# A nanobody against a Rhizobium phage tail assembly chaperone

A helical tryptophan of the target offers its broad indole ring to the nanobody's framework and binding loops alike. It lies in a tryptophan-rich site on a phage tail assembly chaperone from Rhizobium, possibly one domain of the full protein. All structures and outcomes here are a model's predictions, plausible but untested by experiment.

Target: MPEEAEPQGWDGYLWRAWNALKFDRNYPGMGGETPISYTAYARYADDHGIRGEEFEFFLKMMQAIDDEWLSWRAEQRRREEEASKNRRNA

Starting nanobody: QVQLVESGGGLVQAGGSLRLSCAASGSGSGIPIVGWYRQAPGKQRELVAAILTRTLTYYADSVKGRFTLSRDNAKNTVYLQMNSLKPEDTAVYYCNVEADGDYWGQGTQVTVSS

Predicted structure:
Amino acid sequence: MPEEAEPQGWDGYLWRAWNALKFDRNYPGMGGETPISYTAYARYADDHGIRGEEFEFFLKMMQAIDDEWLSWRAEQRRREEEASKNRRNA
Amino acid sequence: QVQLVESGGGLVQAGGSLRLSCAASGSGSGIPIVGWYRQAPGKQRELVAAILTRTLTYYADSVKGRFTLSRDNAKNTVYLQMNSLKPEDTAVYYCNVEADGDYWGQGTQVTVSS
């Protein structure tokens, strides 16, 4: 079965959760953003009644979204660092 | 510093189509998280469609089957194809991206006459 079946119960709730949580992360030093913490997801889920197997799905989807965003951000920082290094060396 | 420019709005008769564009500049291509919102006069802004990953998209129930998201990463542009438009779709449409911060376009007016 294709995985692209549209779930009825997520009428934008992943988008809402992302926007609520996207700043709930740490920057340990100047290396860039860290993942949104499990604790942040767990607290959001508790506040919104997301439990059990629904929480497992929520966590999996939110971490996939965050992983892709973090990967894109890391690439952006690498490009910015390379550009800055080239200016100093020129 | 990301800058977003929406275009493609206008006046169209019910049943017609429009394609909105959101062109991003000042960031790398392939921004993974992009949303389209709309706001009608006197109403709260609502999420219409979103890209949450390369493989996951969201559509509000009121637009499913009529609106389609697509992207052109070479142009760093996201499109919202709006078909079978209804007067209820009349609103200012905004794109929103999540880059190194939260960025919004200026909005583009869509007016659907009956």

Numbering runs sequentially along each chain rather than by an antibody scheme. The tryptophan is target Trp15, initially flanked by binder Ile33, Tyr37, Leu47, Ala50 and Leu52. Each mutant is compared with the parent sequence, the best design at that point.

## 1. p.Ser27Lys, p.Gly28Ile and p.Gly30Tyr

In binder CDR1, Ser27 rests against target Trp72, Gly30 grazes it, and Gly28 makes a backbone hydrogen bond to target Gln76. The mutant scores below the parent sequence and is dropped. The model cannot place it reliably. Replacing flexible glycines may strain the loop, but no single swap can be blamed.

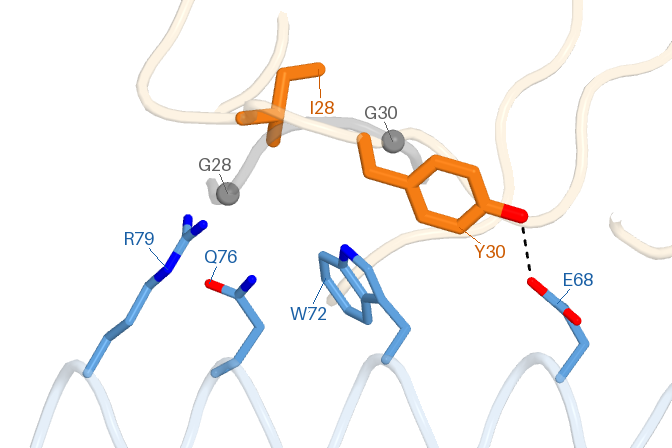
Binder p.Gly30Tyr and p.Gly28Ile with target Glu68, Trp72, Gln76 and Arg79, with old side chains gray, new ones orange and target residues blue. Only one of the repeated predictions is pictured each time, with dashes for its possible hydrogen bonds; the description keeps to bonds found in a majority of the models.

## 2. p.Val34Ala

Binder Val34, in CDR1, only brushes target Trp15. Predicted binding is reduced, so valine stays. Alanine keeps that faint contact, and among several nearby shifts binder Ile31 loses target Trp72. Valine may support the loop from within the nanobody.

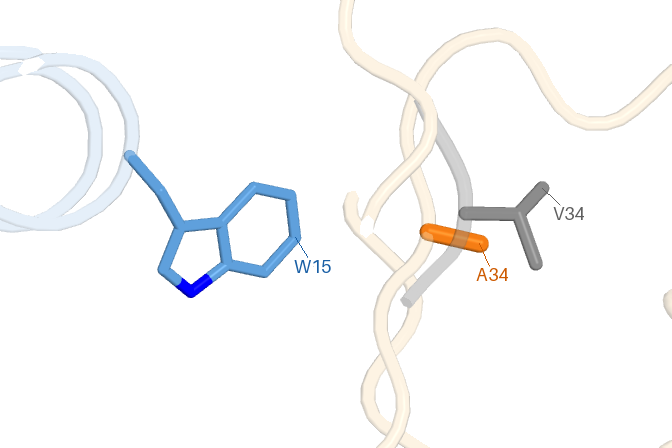
Binder p.Val34Ala with target Trp15.

## 3. p.Ser27Ala, p.Gly30Val and p.Ile33Leu

Binder Ser27 and Gly30 lie by target Trp72, while Ile33, also in CDR1, nestles among target Trp15, Trp18 and Trp69. The predicted effect is negative, and the swaps are discarded. No dependable bound arrangement emerges. Both mutants that replace Gly30 fare poorly, though neither isolates it.

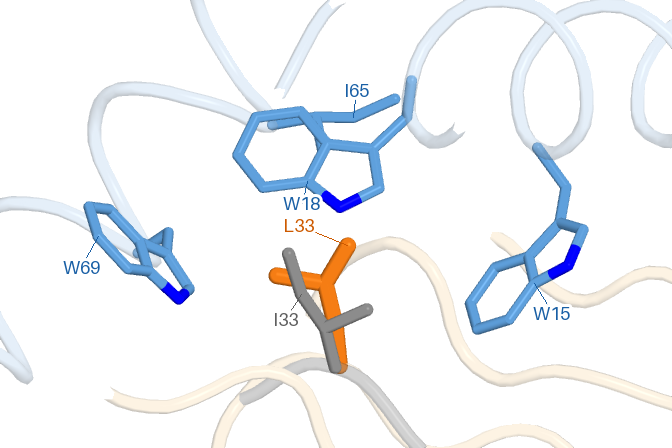
Binder p.Ile33Leu with target Trp15, Trp18, Ile65 and Trp69.

## 4. p.Ile33Gln

This swap puts an amide in place of binder Ile33, which offers only hydrocarbon to target Trp15, Trp18 and Trp69. The modelled interface improves, and the mutant becomes the parent sequence.

Gln33 lies against target Trp18, Ile65 and Trp69 and hydrogen bonds to the Ile65 backbone. Its methylenes can cover aromatic surface while its tip reaches a polar partner, which probably explains the gain. The improvement comes despite Gln33 leaving target Trp15 and binder Ser27 and Gly28 losing their contacts.

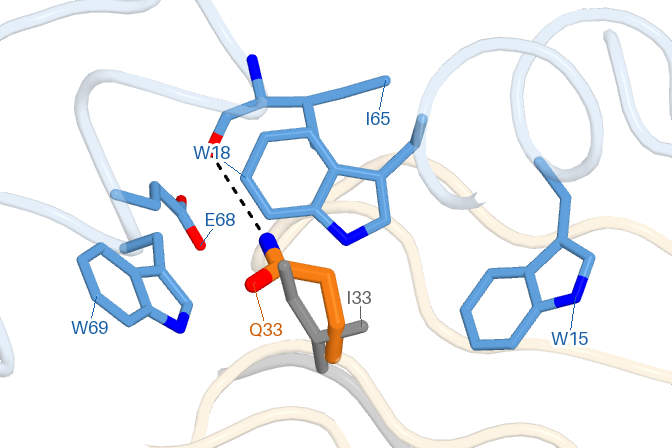
Binder p.Ile33Gln with target Trp15, Trp18, Ile65, Glu68 and Trp69.

## 5. p.Glu98Arg

Binder Glu98, in CDR3, forms a salt bridge with target Lys22 and a backbone hydrogen bond to target Trp69. The mutant is expected to be a much weaker binder and is set aside. Its position on the target is uncertain. Reversing the charge probably turns attraction to that lysine into repulsion.

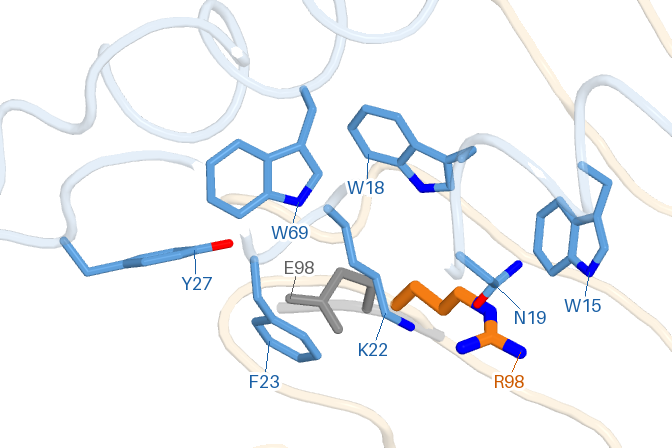
Binder p.Glu98Arg, overlaid on the parent's pose, with target Trp15, Trp18, Lys22, Phe23 and Trp69.

## 6. p.Gln33Glu, p.Thr53Arg and p.Asp102Arg

Binder Gln33 hydrogen bonds to the backbone of target Ile65, and Thr53 in CDR2 touches target Ala64, Ile65 and Glu68. Binder Asp102 in CDR3 has no consistent partner in this parent. The modelled interface deteriorates sharply, and nothing is kept.

The model finds no convincing complex. Glutamate cannot donate a hydrogen bond as glutamine does, and the arginines add bulk and charge, so several causes are possible.

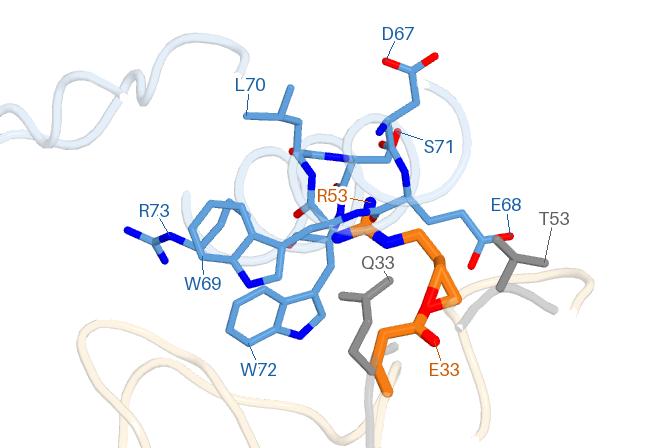
Binder p.Gln33Glu and p.Thr53Arg, overlaid on the parent's pose, with target Asp67, Glu68, Trp69 and Trp72.

## 7. p.Val34Ile, p.Thr53Phe and p.Tyr59Leu

Binder Val34 skims target Trp15, Thr53 sits against the helix bearing target Ile65 and Glu68, and Tyr59 in CDR2 meets target Gln8. The combination scores far below the parent sequence, which stands. Docking is again unresolved. Position 53 may lack room for phenylalanine or arginine, but neither is tested alone.

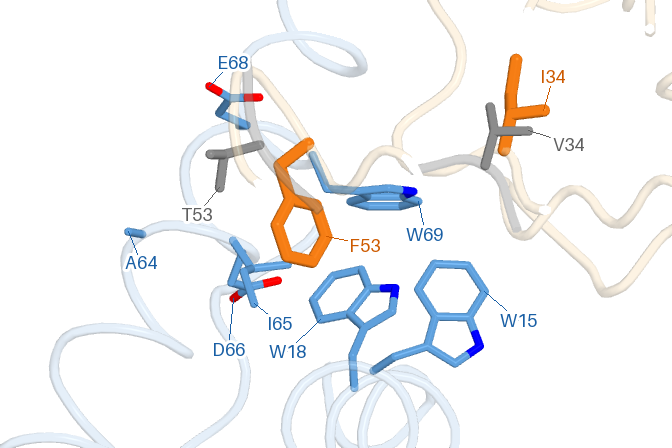
Binder p.Thr53Phe and p.Val34Ile, overlaid on the parent's pose, with target Trp15, Ala64, Ile65 and Glu68.

## 8. p.Thr57Leu

Binder Thr57, in CDR2, makes marginal contact with target Gln8. Predicted binding is essentially unchanged, and the swap is not adopted. Leucine finds no lasting partner, so its extra hydrophobic surface apparently goes unused.

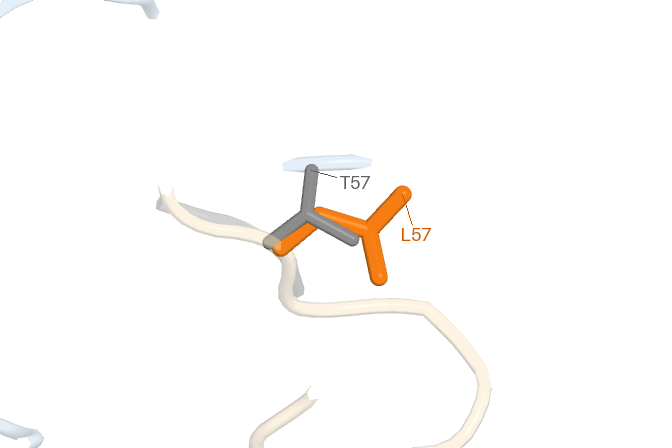
Binder p.Thr57Leu, with no target residue near enough to be drawn.

## 9. p.Tyr59Asp

The ring of binder Tyr59 leans on target Gln8. This mutant scores about level with the parent sequence, and tyrosine remains. Aspartate has no stable target contact, and binder Leu56 and Tyr58 part from target Trp10. These peripheral contacts seem to contribute little.

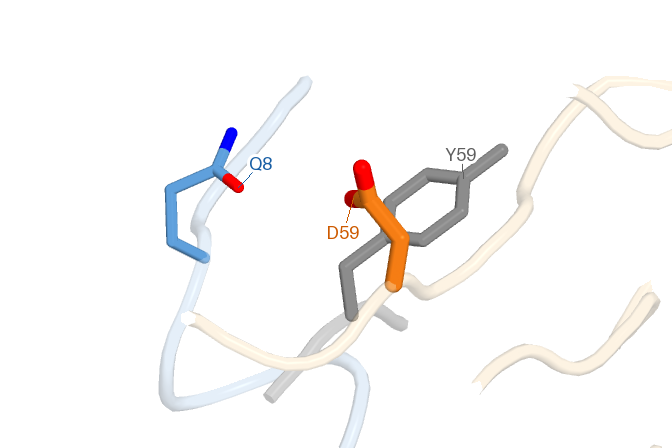
Binder p.Tyr59Asp with target Gln8.

## 10. p.Glu98Phe

An aromatic ring replaces binder Glu98, the salt-bridge partner of target Lys22. Predicted binding is improved, and the swap joins the parent sequence.

Phe98 contacts target Lys22, Phe23 and Trp69 and keeps the backbone hydrogen bond to Trp69. Binder Pro32 also regains target Trp69. Burying a ring among aromatics and the lysine's aliphatic stem is apparently worth more than the salt bridge. Together with the arginine mutant, this suggests that the position needs no negative charge but tolerates a positive one poorly.

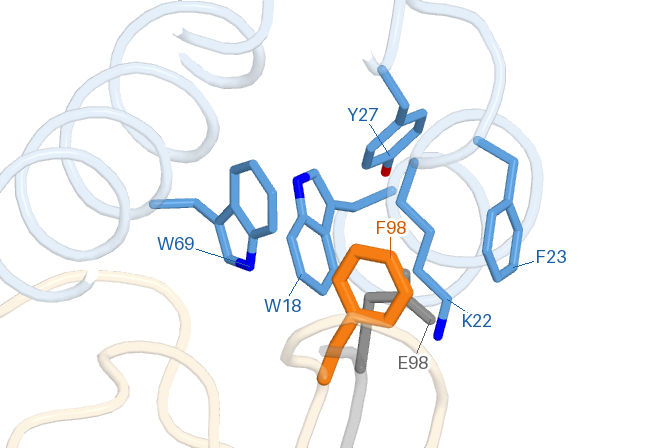
Binder p.Glu98Phe with target Trp18, Lys22, Phe23, Tyr27 and Trp69.

## 11. p.Gln33Pro

In the current parent, binder Gln33 touches target Trp15, Trp18 and Ile65 and retains its hydrogen bond to the Ile65 backbone. The predicted effect is strongly negative, so glutamine stays. The mutant has no well-defined placement. Proline cannot supply that bond, and its rigid ring may also distort CDR1.

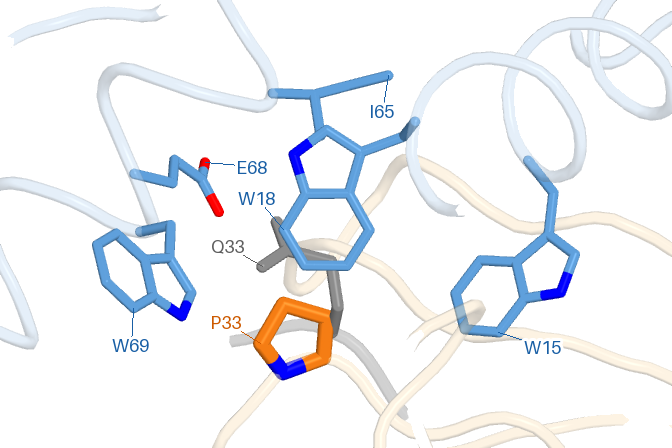
Binder p.Gln33Pro, overlaid on the parent's pose, with target Trp15, Trp18, Ile65, Glu68 and Trp69.

## 12. p.Arg54Lys, p.Leu56Arg and p.Thr57Ser

In binder CDR2, Arg54 holds target Glu68 through a salt bridge and a backbone hydrogen bond. Binder Leu56 just reaches target Leu14, and Thr57 has no regular partner. The mutant is expected to be a stronger binder, and all three swaps carry forward.

Lys54 keeps the backbone bond and lies against target Glu68, without the salt bridge. Arg56 pairs with target Asp11 and rests on target Met61. Binder Leu52 also gains contact with that aspartate, and Ser57 grazes it. The new ion pair is a plausible contributor, but this mutant cannot apportion the credit.

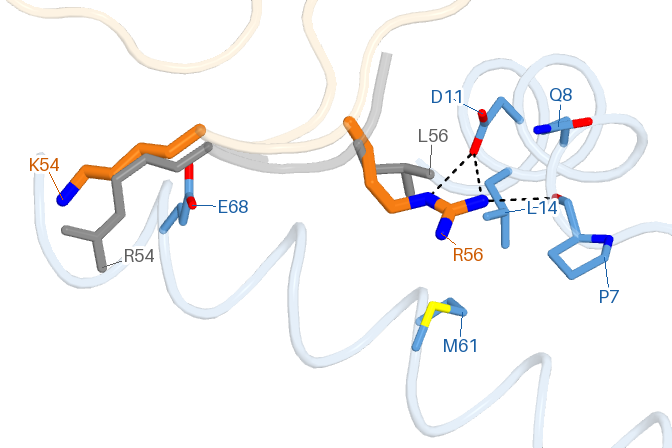
Binder p.Leu56Arg and p.Arg54Lys with target Asp11, Leu14, Met61 and Glu68.

## 13. p.Pro32Met

Binder Pro32, in CDR1, sits against target Glu68 and Trp72. The modelled interface deteriorates, and proline is retained. Methionine reaches the same partners, but binder Ser29 and Ile31 lose their hold on target Trp72, and binder Gln33 shifts its packing from target Ile65 to Trp69. Proline's stiffness probably keeps its neighbors aligned.

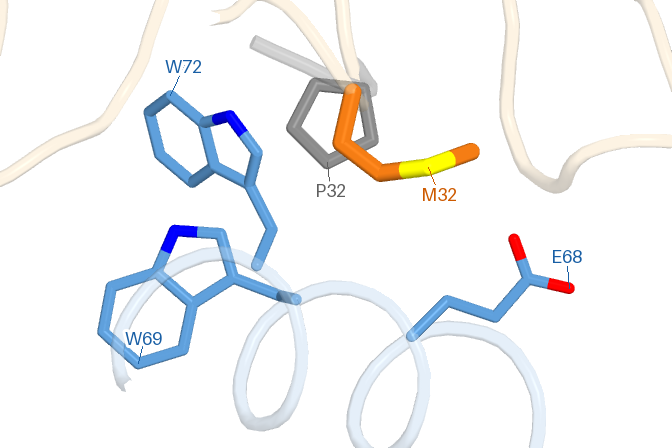
Binder p.Pro32Met with target Glu68, Trp69 and Trp72.

## 14. p.Arg56Ala

Binder Arg56 forms a salt bridge with target Asp11 and lies along target Met61. With alanine, the design scores below the parent sequence, so arginine stays. The salt bridge disappears and the methionine is scarcely reached. This supports a contribution from Arg56, though it does not separate charge from length.

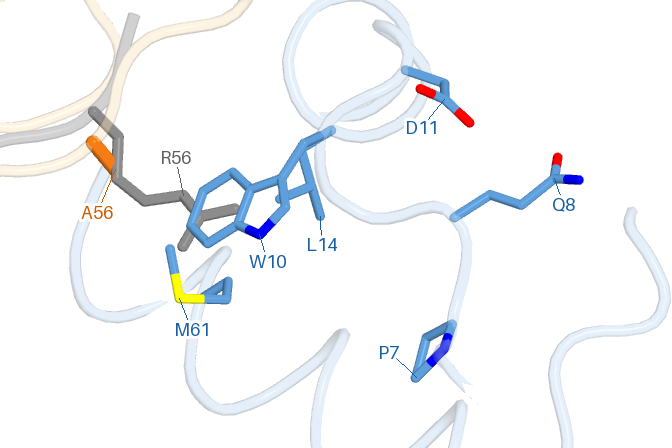
Binder p.Arg56Ala with target Asp11, Leu14 and Met61.

## 15. p.Ile31Leu, p.Phe98Ile and p.Ala99Gly

Binder Ile31 in CDR1 and Ala99 in CDR3 both touch target Trp72. Binder Phe98 is now surrounded by target Trp18, Lys22, Phe23, Tyr27 and Trp69. Predicted binding is greatly reduced, and the swaps are rejected.

The nanobody shifts on the target. Ile98 meets target Trp15 and Trp18 and keeps the backbone bond to Trp69, but leaves Lys22, Phe23 and Tyr27. Leu31 only skims target Trp72, Gly99 hydrogen bonds through its backbone to target Lys22, and binder Ser29 loses its bond to Trp72. Poorer aromatic packing may be responsible, although the swaps cannot be separated.

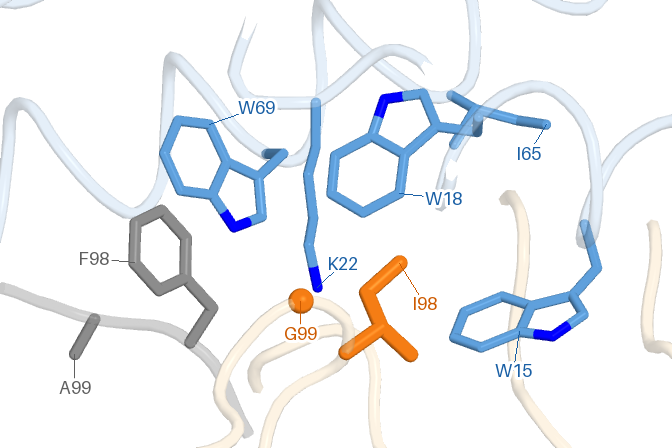
Binder p.Phe98Ile and p.Ala99Gly, with the old binder overlaid on the new pose, beside target Trp15, Trp18, Lys22, Ile65 and Trp69.

## 16. p.Ile31Asp

Binder Ile31 covers part of the indole of target Trp72. The aspartate mutant is expected to be a far weaker binder and goes no further. The model cannot settle on a bound orientation. A short, charged side chain is probably a poor substitute for hydrocarbon against this ring.

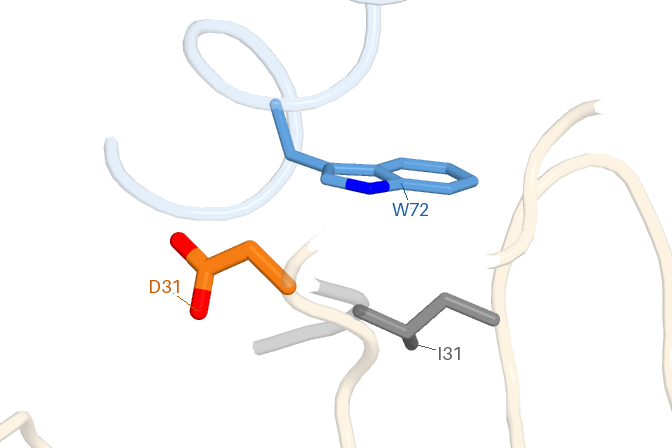
Binder p.Ile31Asp, overlaid on the parent's pose, with target Trp72.

## 17. p.Leu52Tyr

Binder Leu52, in CDR2, fits among target Asp11, Leu14 and Ile65. The mutant scores far below the parent sequence, so leucine remains. Tyrosine keeps target Leu14 and Ile65 and trades Asp11 for Trp15. That modest change does not explain so large a drop, though the ring may crowd the space.

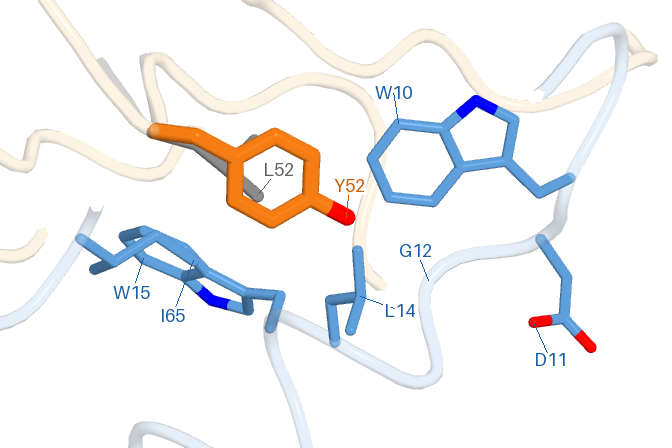
Binder p.Leu52Tyr with target Asp11, Leu14, Trp15 and Ile65.

## The resulting design

The best design is mutant 12, carrying p.Ile33Gln, p.Arg54Lys, p.Leu56Arg, p.Thr57Ser and p.Glu98Phe. It scores far above the starting nanobody, and its interface is predicted with confidence.

Final nanobody: QVQLVESGGGLVQAGGSLRLSCAASGSGSGIPQVGWYRQAPGKQRELVAAILTKTRSYYADSVKGRFTLSRDNAKNTVYLQMNSLKPEDTAVYYCNVFADGDYWGQGTQVTVSS

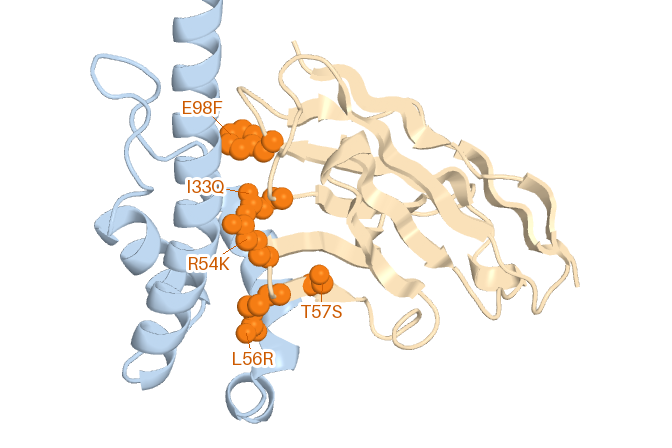
The whole final complex, with the target pale blue, the binder pale orange and side chains that differ from the start as orange spheres.

## What the target wants from a binder

The predictions favor covering the target's aromatic surface while meeting selected polar groups. The clearest gains come from binder Phe98, among target Trp18, Lys22, Phe23, Tyr27 and Trp69, and from binder Gln33, whose neutral amide reaches the backbone of target Ile65. Binder Tyr37, Leu47 and Ala50 surround target Trp15, though their importance is untested.

In CDR1, the model prefers hydrophobic Ile31 and rigid Pro32 against target Trp72, with Val34 nearby. In CDR2, it favors aliphatic Leu52 and a long, positive Arg56 toward target Asp11 and Met61. Binder positions 57 and 59 appear permissive.

The predictions argue against arginine at binder position 98, proline at 33, aspartate at 31 and tyrosine at 52. Replacing the CDR1 glycines or enlarging binder Thr53 also looks risky, but that evidence comes only from combined swaps.